User: How can a small protein hold a surface where greasy and aromatic side chains sit right beside charged and polar ones? Too much grease ignores the polar groups, and too much charge leaves the aromatic rings poorly covered. The target is the aminoglycoside phosphotransferase domain-containing protein from Sordariales, and the binder is a 63-residue miniprotein.

Target sequence: MVNHSRNNFAKVDARQVIGQLEQYMSQIRTIPNTANKSMAICNTHGGPIADMRLRGGKPLGPFRDEADFSKLMRYSDDPGRRRHAIVFTHADMNPRNILMDQFKRPDGSRGWMVTGIVDWEMAGFYPEG
Starting binder: GRLELILFAETEDPEVLEAIKELIQDYIKNRKDYKKVEKSAEKVRKLAKEKGIPVSVKVRRIQ

Co-folded model of the target and the binder:
């Protein structure tokens, strides 16, 4: 099973692209929520979020905090569970929304890099993780 | 008529990040208003250029 994970998009290229995305997500998470002081979980203008993974994309909230969010989503409100920071999130990050292109390194090899992120309609302030 | 926002910038600069947030907000609120979203996109490009920060920002109409 030598190349079980090998393809045109080699393991090195995947690691590099994942690193770009992680750095990017880390950077946008620093965007402060100035849209809604009382409802920390909200879209970019303080209104309901729309997450296609949840309730078929129907508007939800806004919510005061993760505890209120968890109650609606039938999530166990476990007192021992750590609470997550509420951070700015793309909320629809999947491969179809990530544009990539090849580039040629000085040594003649080719790499892959992220050139764009699309489909920002669901961006907002969500619990991390 | 819908707009597509293509956006990528690796930066820690708080002014550029704030401009990017404003662009995303304007895009979401004005998904069919090319002029308004493009104006916000130009603000990001101009600020990034002044600071020597490479950014990829494009606003396109989806056919």
């Amino acid at each position: 099973m030598v190349n079980h994970s090998r393809n045109n998009f080699a393991k090195v290229d995947a690691r590099q692209v994942i690193g770009q995305l992680e750095q990017y997500m880390s950077q946008i998470r620093t965007i402060p929520n100035t849209a809604n002081k009382s409802m920390a979980i909200c879209n970019t203008h303080g209104g309901p979020i729309a997450d296609m993974r949840l309730r078929g994309g129907k508007p939800l909230g806004p919510f005061r905090d993760e505890a209120d969010f968890s109650k609606l989503m039938r999530y166990s409100d476990d007192p021992g569970r750590r609470r997550h920071a509420i951070v700015f999130t793309h909320a629809d990050m999947n491969p179809r929304n990530i544009l990539m292109d090849q580039f040629k390194r000085p040594d003649g090899s080719r790499g892959w890099m992220v050139t764009g992120i699309v489909d920002w309609e669901m961006a907002g302030f969500y619990p991390e993780g | 008529g819908r707009l597509e926002l293509i956006l990528f910038a690796e930066t820690e600069d708080p002014e550029v990040l704030e401009a990017i947030k404003e662009l995303i907000q304007d895009y979401i609120k004005n998904r069919k208003d090319y002029k308004k979203v493009e104006k916000s996109a130009e603000k990001v490009r101009k600020l990034a250029k002044e600071k020597g920060i490479p950014v990829s920002v494009k606003v396109r109409r989806i056919q």

Advisor: On the target, Phe88, Trp120 and Ile31 offer nonpolar surface, while Arg6, Asp119 and Glu121 bring charge. Every structure and every binding outcome discussed here is calculated, not measured. Each step is compared with the reference, the best design so far.

User: Start with binder strand 1: Leu7 to Phe. What does Leu7 touch, and what does the replacement do?

Advisor: The starting complex has no reliably placed interface, so no contacts can be assigned to Leu7, or to any other residue while this reference stands. Predicted binding is weaker with Phe7, and the reference keeps Leu7. The new complex is equally unclear; the larger aromatic ring may suit this position less well.

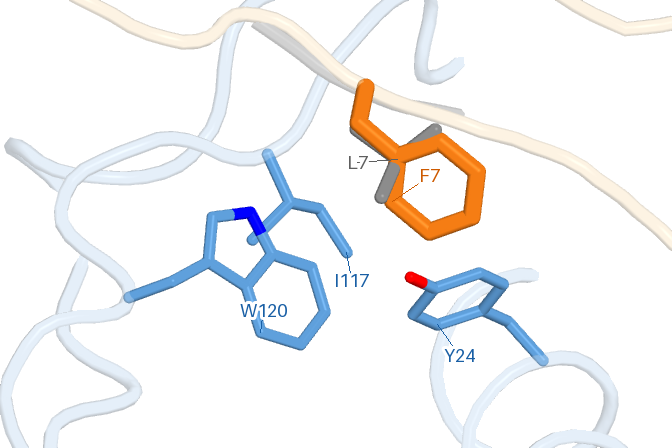
Binder Leu7 to Phe, with the old side chain in gray, the new one in orange and target residues Tyr24, Ile117 and Trp120 in blue. In every panel, a dashed line is a polar contact in that particular model; only those that persist from model to model count as bonds in the text.

User: At the same position, consider Leu7 to Met, a flexible nonpolar chain. Leu7's own contacts are still unknown.

Advisor: Predicted binding is about unchanged, so Leu7 stays. Met7 has no dependable contacts either. Perhaps the similar size and nonpolar character of the two side chains make them interchangeable here.

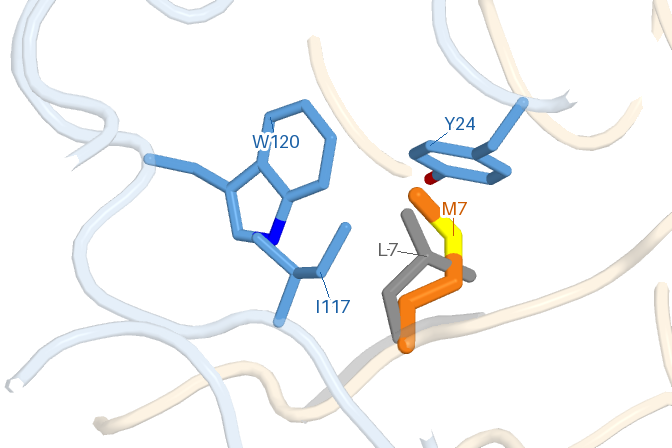
Binder Leu7 to Met, near target residues Tyr24, Ile117 and Trp120.

User: Move to strand 2, where Ser56 to Lys swaps a small polar side chain for a long, positively charged one. Is Ser56 known to touch anything?

Advisor: Not in this reference. The replacement brings no clear predicted gain or loss, and Ser56 is retained. With Lys56 also lacking a settled position against the target, the contacts give no reason.

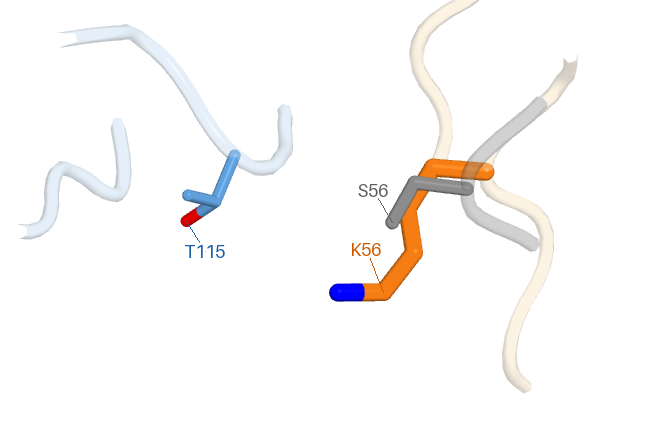
Binder Ser56 to Lys, beside target residue Thr115.

User: On helix 1, Lys21 to Ile removes a charge and adds a branched nonpolar chain. Lys21 has no assignable partner. How does it fare?

Advisor: This step gives a predicted loss, so the reference still has Lys21. No trustworthy contacts appear for Ile21, and the cause stays open. Greasiness alone is evidently not enough to help here.

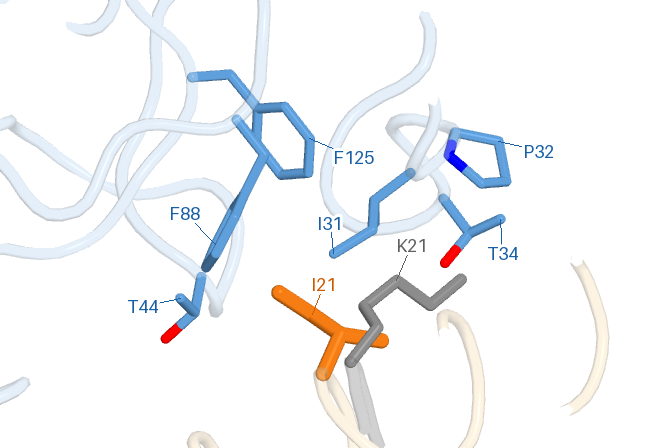
Binder Lys21 to Ile, with target residues Ile31, Pro32, Thr34, Thr44, Phe88 and Phe125.

User: Now two replacements together: Leu5 to Met in strand 1 and Arg31 to Lys in a loop. Neither old residue has known contacts. Does the pair matter?

Advisor: Hardly: predicted binding stays about level, and both original residues remain. Both changes are conservative, one keeping a nonpolar chain and the other a positive charge, which may be why. The new contacts are undefined.

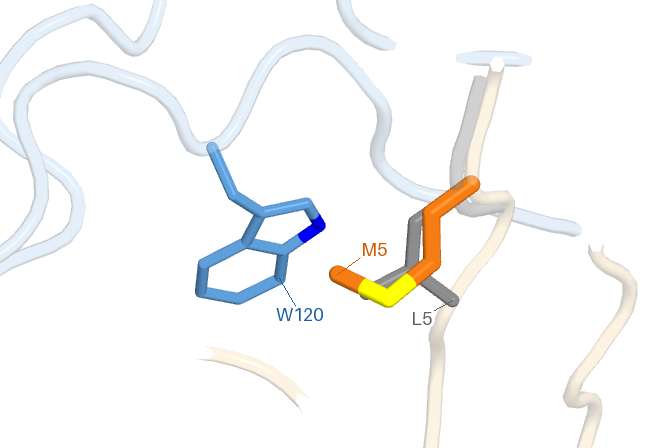
Binder Leu5 to Met, one of the paired replacements, near target residue Trp120.

User: Another pair: Arg2 to Glu in a loop, reversing a charge, and Phe8 to Gln in strand 1, replacing an aromatic ring with a polar chain. Again, the old contacts can't be read.

Advisor: Predicted binding is weaker, and the reference keeps Arg2 and Phe8. Neither new residue gains a readable contact. Losing the ring or reversing the charge could each contribute; this pair can't separate them.

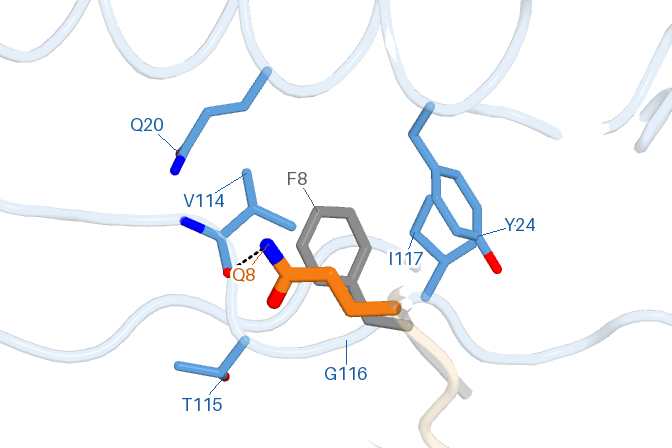
Binder Phe8 to Gln, one of the paired replacements, with target residues Gln20, Tyr24, Val114, Thr115, Gly116 and Ile117.

User: Back at position 7, Leu7 to Val shortens the side chain but keeps it nonpolar. Leu7's partners remain unresolved. What follows?

Advisor: The prediction barely moves, and Leu7 is kept. Val7's contacts are just as unresolved. Like Met7, it suggests some tolerance for modest nonpolar side chains.

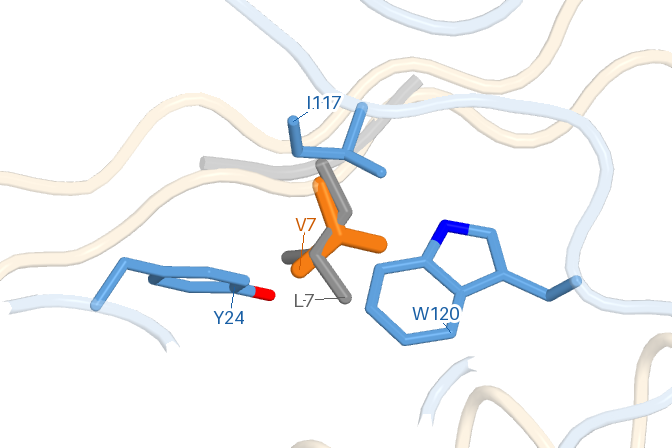
Binder Leu7 to Val, near target residues Tyr24, Ile117 and Trp120.

User: Helix 1 also holds Ile24. Ile24 to Met trades a branched chain for a longer, more flexible one. Does it help, given that Ile24's contacts are unknown?

Advisor: No, there is a predicted loss, and Ile24 stays. Met24 has no firm contacts to explain it; its greater flexibility may be a cost.

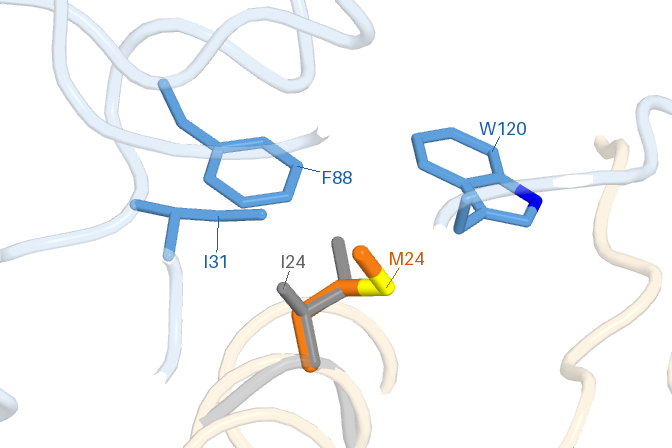
Binder Ile24 to Met, with the old binder laid onto the new pose and target residues Ile31, Phe88 and Trp120 shown.

User: What about Arg31 to Ile in the loop? It removes the positive charge altogether, though Arg31 has no identified partner yet.

Advisor: Predicted binding is about the same, so the reference retains Arg31. Nothing reliable can be said about what Ile31 of the binder touches, and the contacts don't show why the charge can be lost without penalty here.

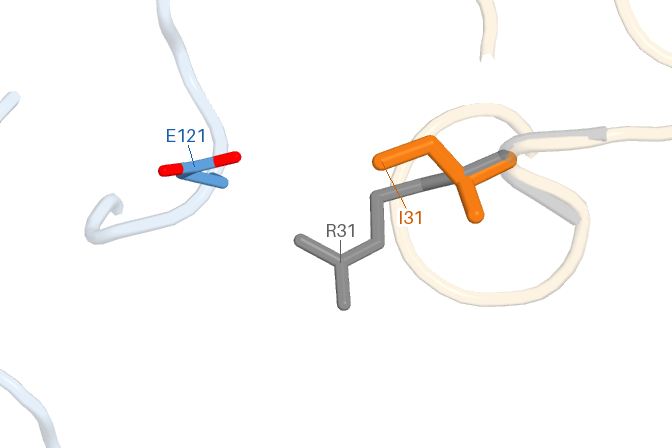
Binder Arg31 to Ile, beside target residue Glu121.

User: Tyr27 to Phe, on helix 1, keeps the ring and removes only its hydroxyl. Any contacts for Tyr27, and any effect?

Advisor: No contacts can be assigned before or after, and the step makes no real difference to predicted binding. Tyr27 remains. Keeping the aromatic ring may be enough to hold the prediction steady in this reference.

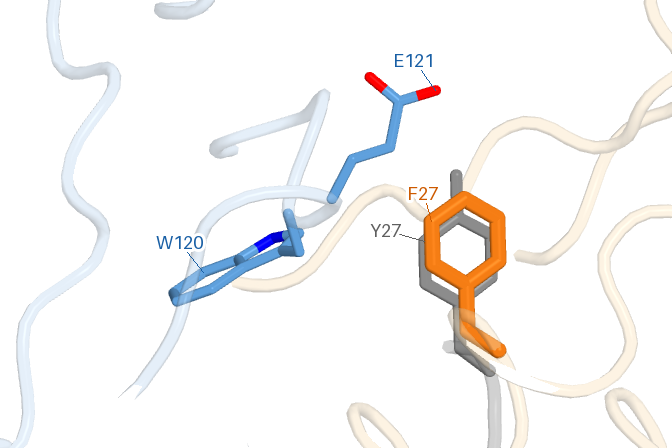
Binder Tyr27 to Phe, near target residues Trp120 and Glu121.

User: Return to position 21 with Lys21 to Leu. It is nonpolar, like Ile, but branches further from the backbone. Lys21 still has no defined contacts.

Advisor: Here there is a plain predicted gain, and Leu21 enters the reference. The complex is now placed clearly enough to read: Leu21 rests against target residues Ile31, Thr44, Phe88 and Phe125. Its nonpolar side chain likely suits this largely greasy patch better than a charge does, and since Ile21 did worse, shape probably matters too.

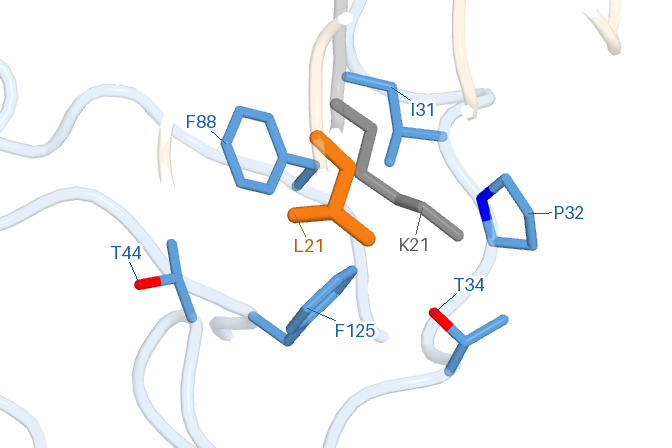
Binder Lys21 to Leu, with target residues Ile31, Pro32, Thr34, Thr44, Phe88 and Phe125.

User: With contacts visible, take Leu7 to Arg and Gln25 to Asn together. What do the old residues do?

Advisor: Leu7 shares a backbone-to-backbone hydrogen bond with target Ile117 and lies against Trp120. On helix 1, the Gln25 side chain hydrogen-bonds to the backbone of Thr44 and contacts Thr44 and His45, while its own backbone hydrogen-bonds to His45. The pair makes predicted binding weaker, so both old residues stay. The clear placement disappears, leaving no new contacts to compare. A charge near Trp120 or a shorter amide chain could be to blame, but the two effects are not isolated.

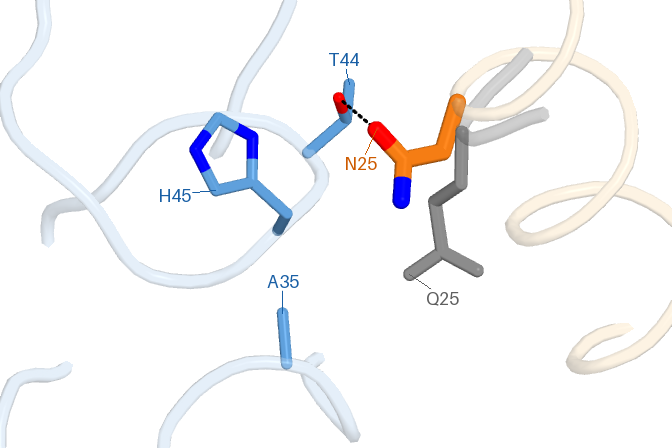
Binder Gln25 to Asn, one of the paired replacements, with target residues Ala35, Thr44 and His45.

User: Leu5 to Lys puts a positive charge in strand 1. Leu5 currently leans on target Trp120. What happens?

Advisor: A large predicted loss; the reference keeps Leu5. Lys5 has no dependable position at the target. A charged chain probably makes a poorer partner for Trp120 than a nonpolar one.

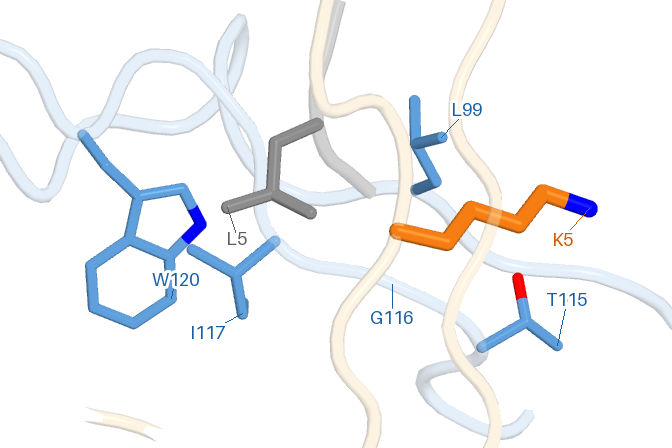
Binder Leu5 to Lys, with the variant laid onto the earlier design's pose and target residues Leu99, Thr115, Gly116, Ile117 and Trp120 shown.

User: Consider Asp26 to Val on helix 1 with Ser56 to Thr in strand 2. Asp26 has no lasting target contact, while the Ser56 side chain hydrogen-bonds to the backbone of Thr115. Is the pair useful?

Advisor: Yes, predicted binding is stronger, and both Val26 and Thr56 join the reference. Yet the contacts don't explain it. Val26 also lacks a lasting target contact, Thr56 only grazes Thr115, and Leu5 and Tyr27 lose their contacts with Trp120 and Glu121. Neither replacement can claim the gain.

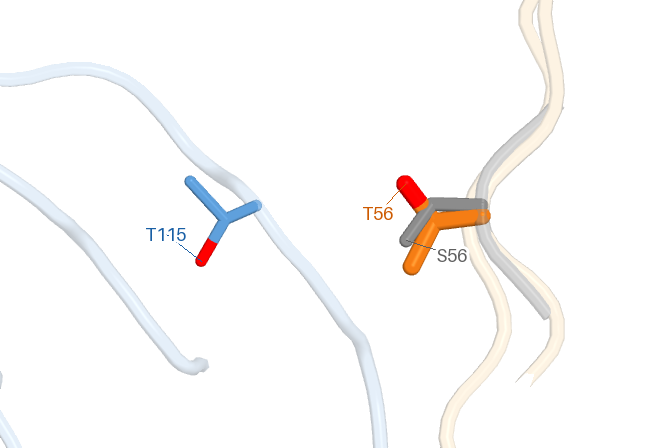
Binder Ser56 to Thr, one of the paired replacements, beside target residue Thr115.

User: Phe8 to Asp swaps a ring for a negative charge in strand 1. Phe8 now sits against target Gln20, Tyr24, Val114 and Thr115. How does Asp8 do?

Advisor: Predicted binding is far weaker, and Phe8 stays. Asp8 has no well-defined contacts. A small charged side chain likely cannot replace the broad nonpolar surface that Phe8 offers Tyr24 and Val114.

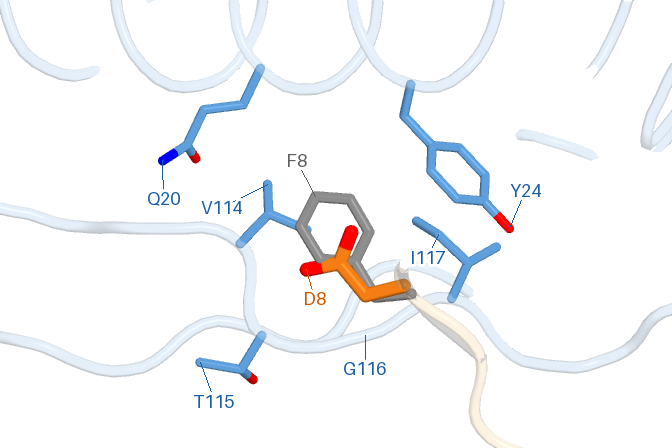
Binder Phe8 to Asp, with target residues Gln20, Tyr24, Val114, Thr115, Gly116 and Ile117.

User: Now Leu5 to Met and Leu7 to Phe together. Leu5 lightly touches target Ile117, Val118, Asp119 and Trp120; Leu7 has its backbone bond to Ile117 and lies against Trp120.

Advisor: The result is a large predicted loss, so both leucines remain. Oddly, Met5 settles against Trp120, and Phe7 keeps both of Leu7's interactions. The listed contacts therefore don't account for the drop, and the pair doesn't show which replacement causes it.

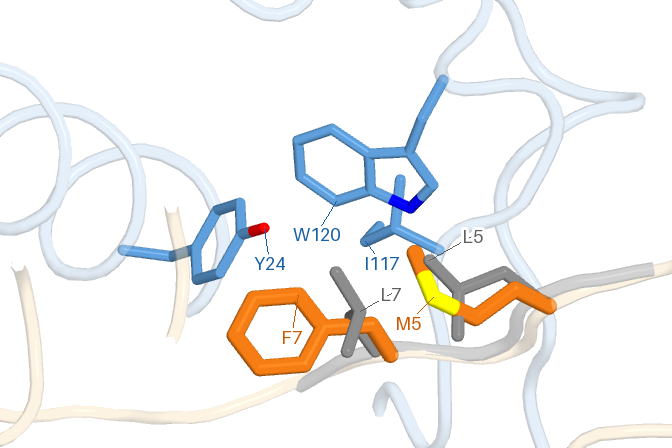
Binder Leu5 to Met and Leu7 to Phe, with target residues Tyr24, Ile117 and Trp120.

User: Glu10 to Leu, in the loop after strand 1, removes a negative charge. Glu10 makes only slight contact with target Gln20 and Gln27. What does Leu10 do?

Advisor: It brings a large predicted gain and becomes part of the reference. Leu10 sits against Gln23 and Tyr24, where a nonpolar chain probably covers the aromatic ring better than a charged one. Elsewhere, the Thr56 side chain regains a hydrogen bond to the Thr115 backbone, while Phe8 loses contact with Gln20 and Ile28 with Glu121.

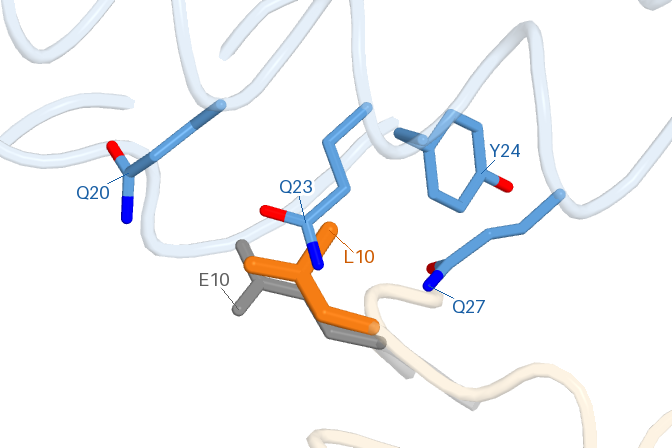
Binder Glu10 to Leu, with target residues Gln20, Gln23, Tyr24 and Gln27.

User: Which design leads overall, and what does this target want from a binder?

Advisor: The overall best carries Leu10, Leu21, Val26 and Thr56, and its predicted binding is far stronger than the starting design's.

Final binder: GRLELILFALTEDPEVLEAILELIQVYIKNRKDYKKVEKSAEKVRKLAKEKGIPVTVKVRRIQ

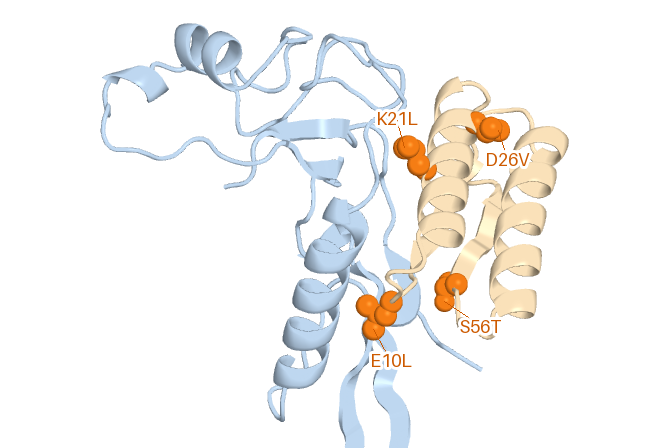
The whole final complex, with the target in pale blue, the binder in pale orange and the side chains changed from the start as orange spheres.

The predictions favor nonpolar side chains where the binder meets greasy or aromatic surface. Leu10 covers Tyr24, Leu21 meets Ile31 and Phe88, and Ile24 meets Phe88 and Trp120. Phe8 lies against Tyr24, Val114 and Ile117. Shape counts as well: Leu is favored over Ile at position 21, and Ile over Met at 24.

In strand 1, keep positions 5 and 7 nonpolar. Lys5 is strongly disfavored, although Leu5 is not a main contact in the final complex. Position 7 tolerates Met or Val in the starting design, but Phe is disfavored there. Its backbone bond to Ile117 helps anchor the strand.

Around this core, polar groups have specific partners: Gln25 with Thr44 and His45, Thr56 with the Thr115 backbone, Tyr27 with Glu121. Glu4 pairs with target Arg6, and Arg31 with Glu121. These are sensible to keep, but the evidence is thinner: Glu4 was never varied, Asn25 was tried only alongside Arg7, and changes at 27 and 31 made little difference before the interface was clearly placed.

Above all, avoid charge at positions 5 and 8, and prefer Leu to the original charged residues at 10 and 21. The benefit of Val26 with Thr56 is best treated as a joint, unexplained one.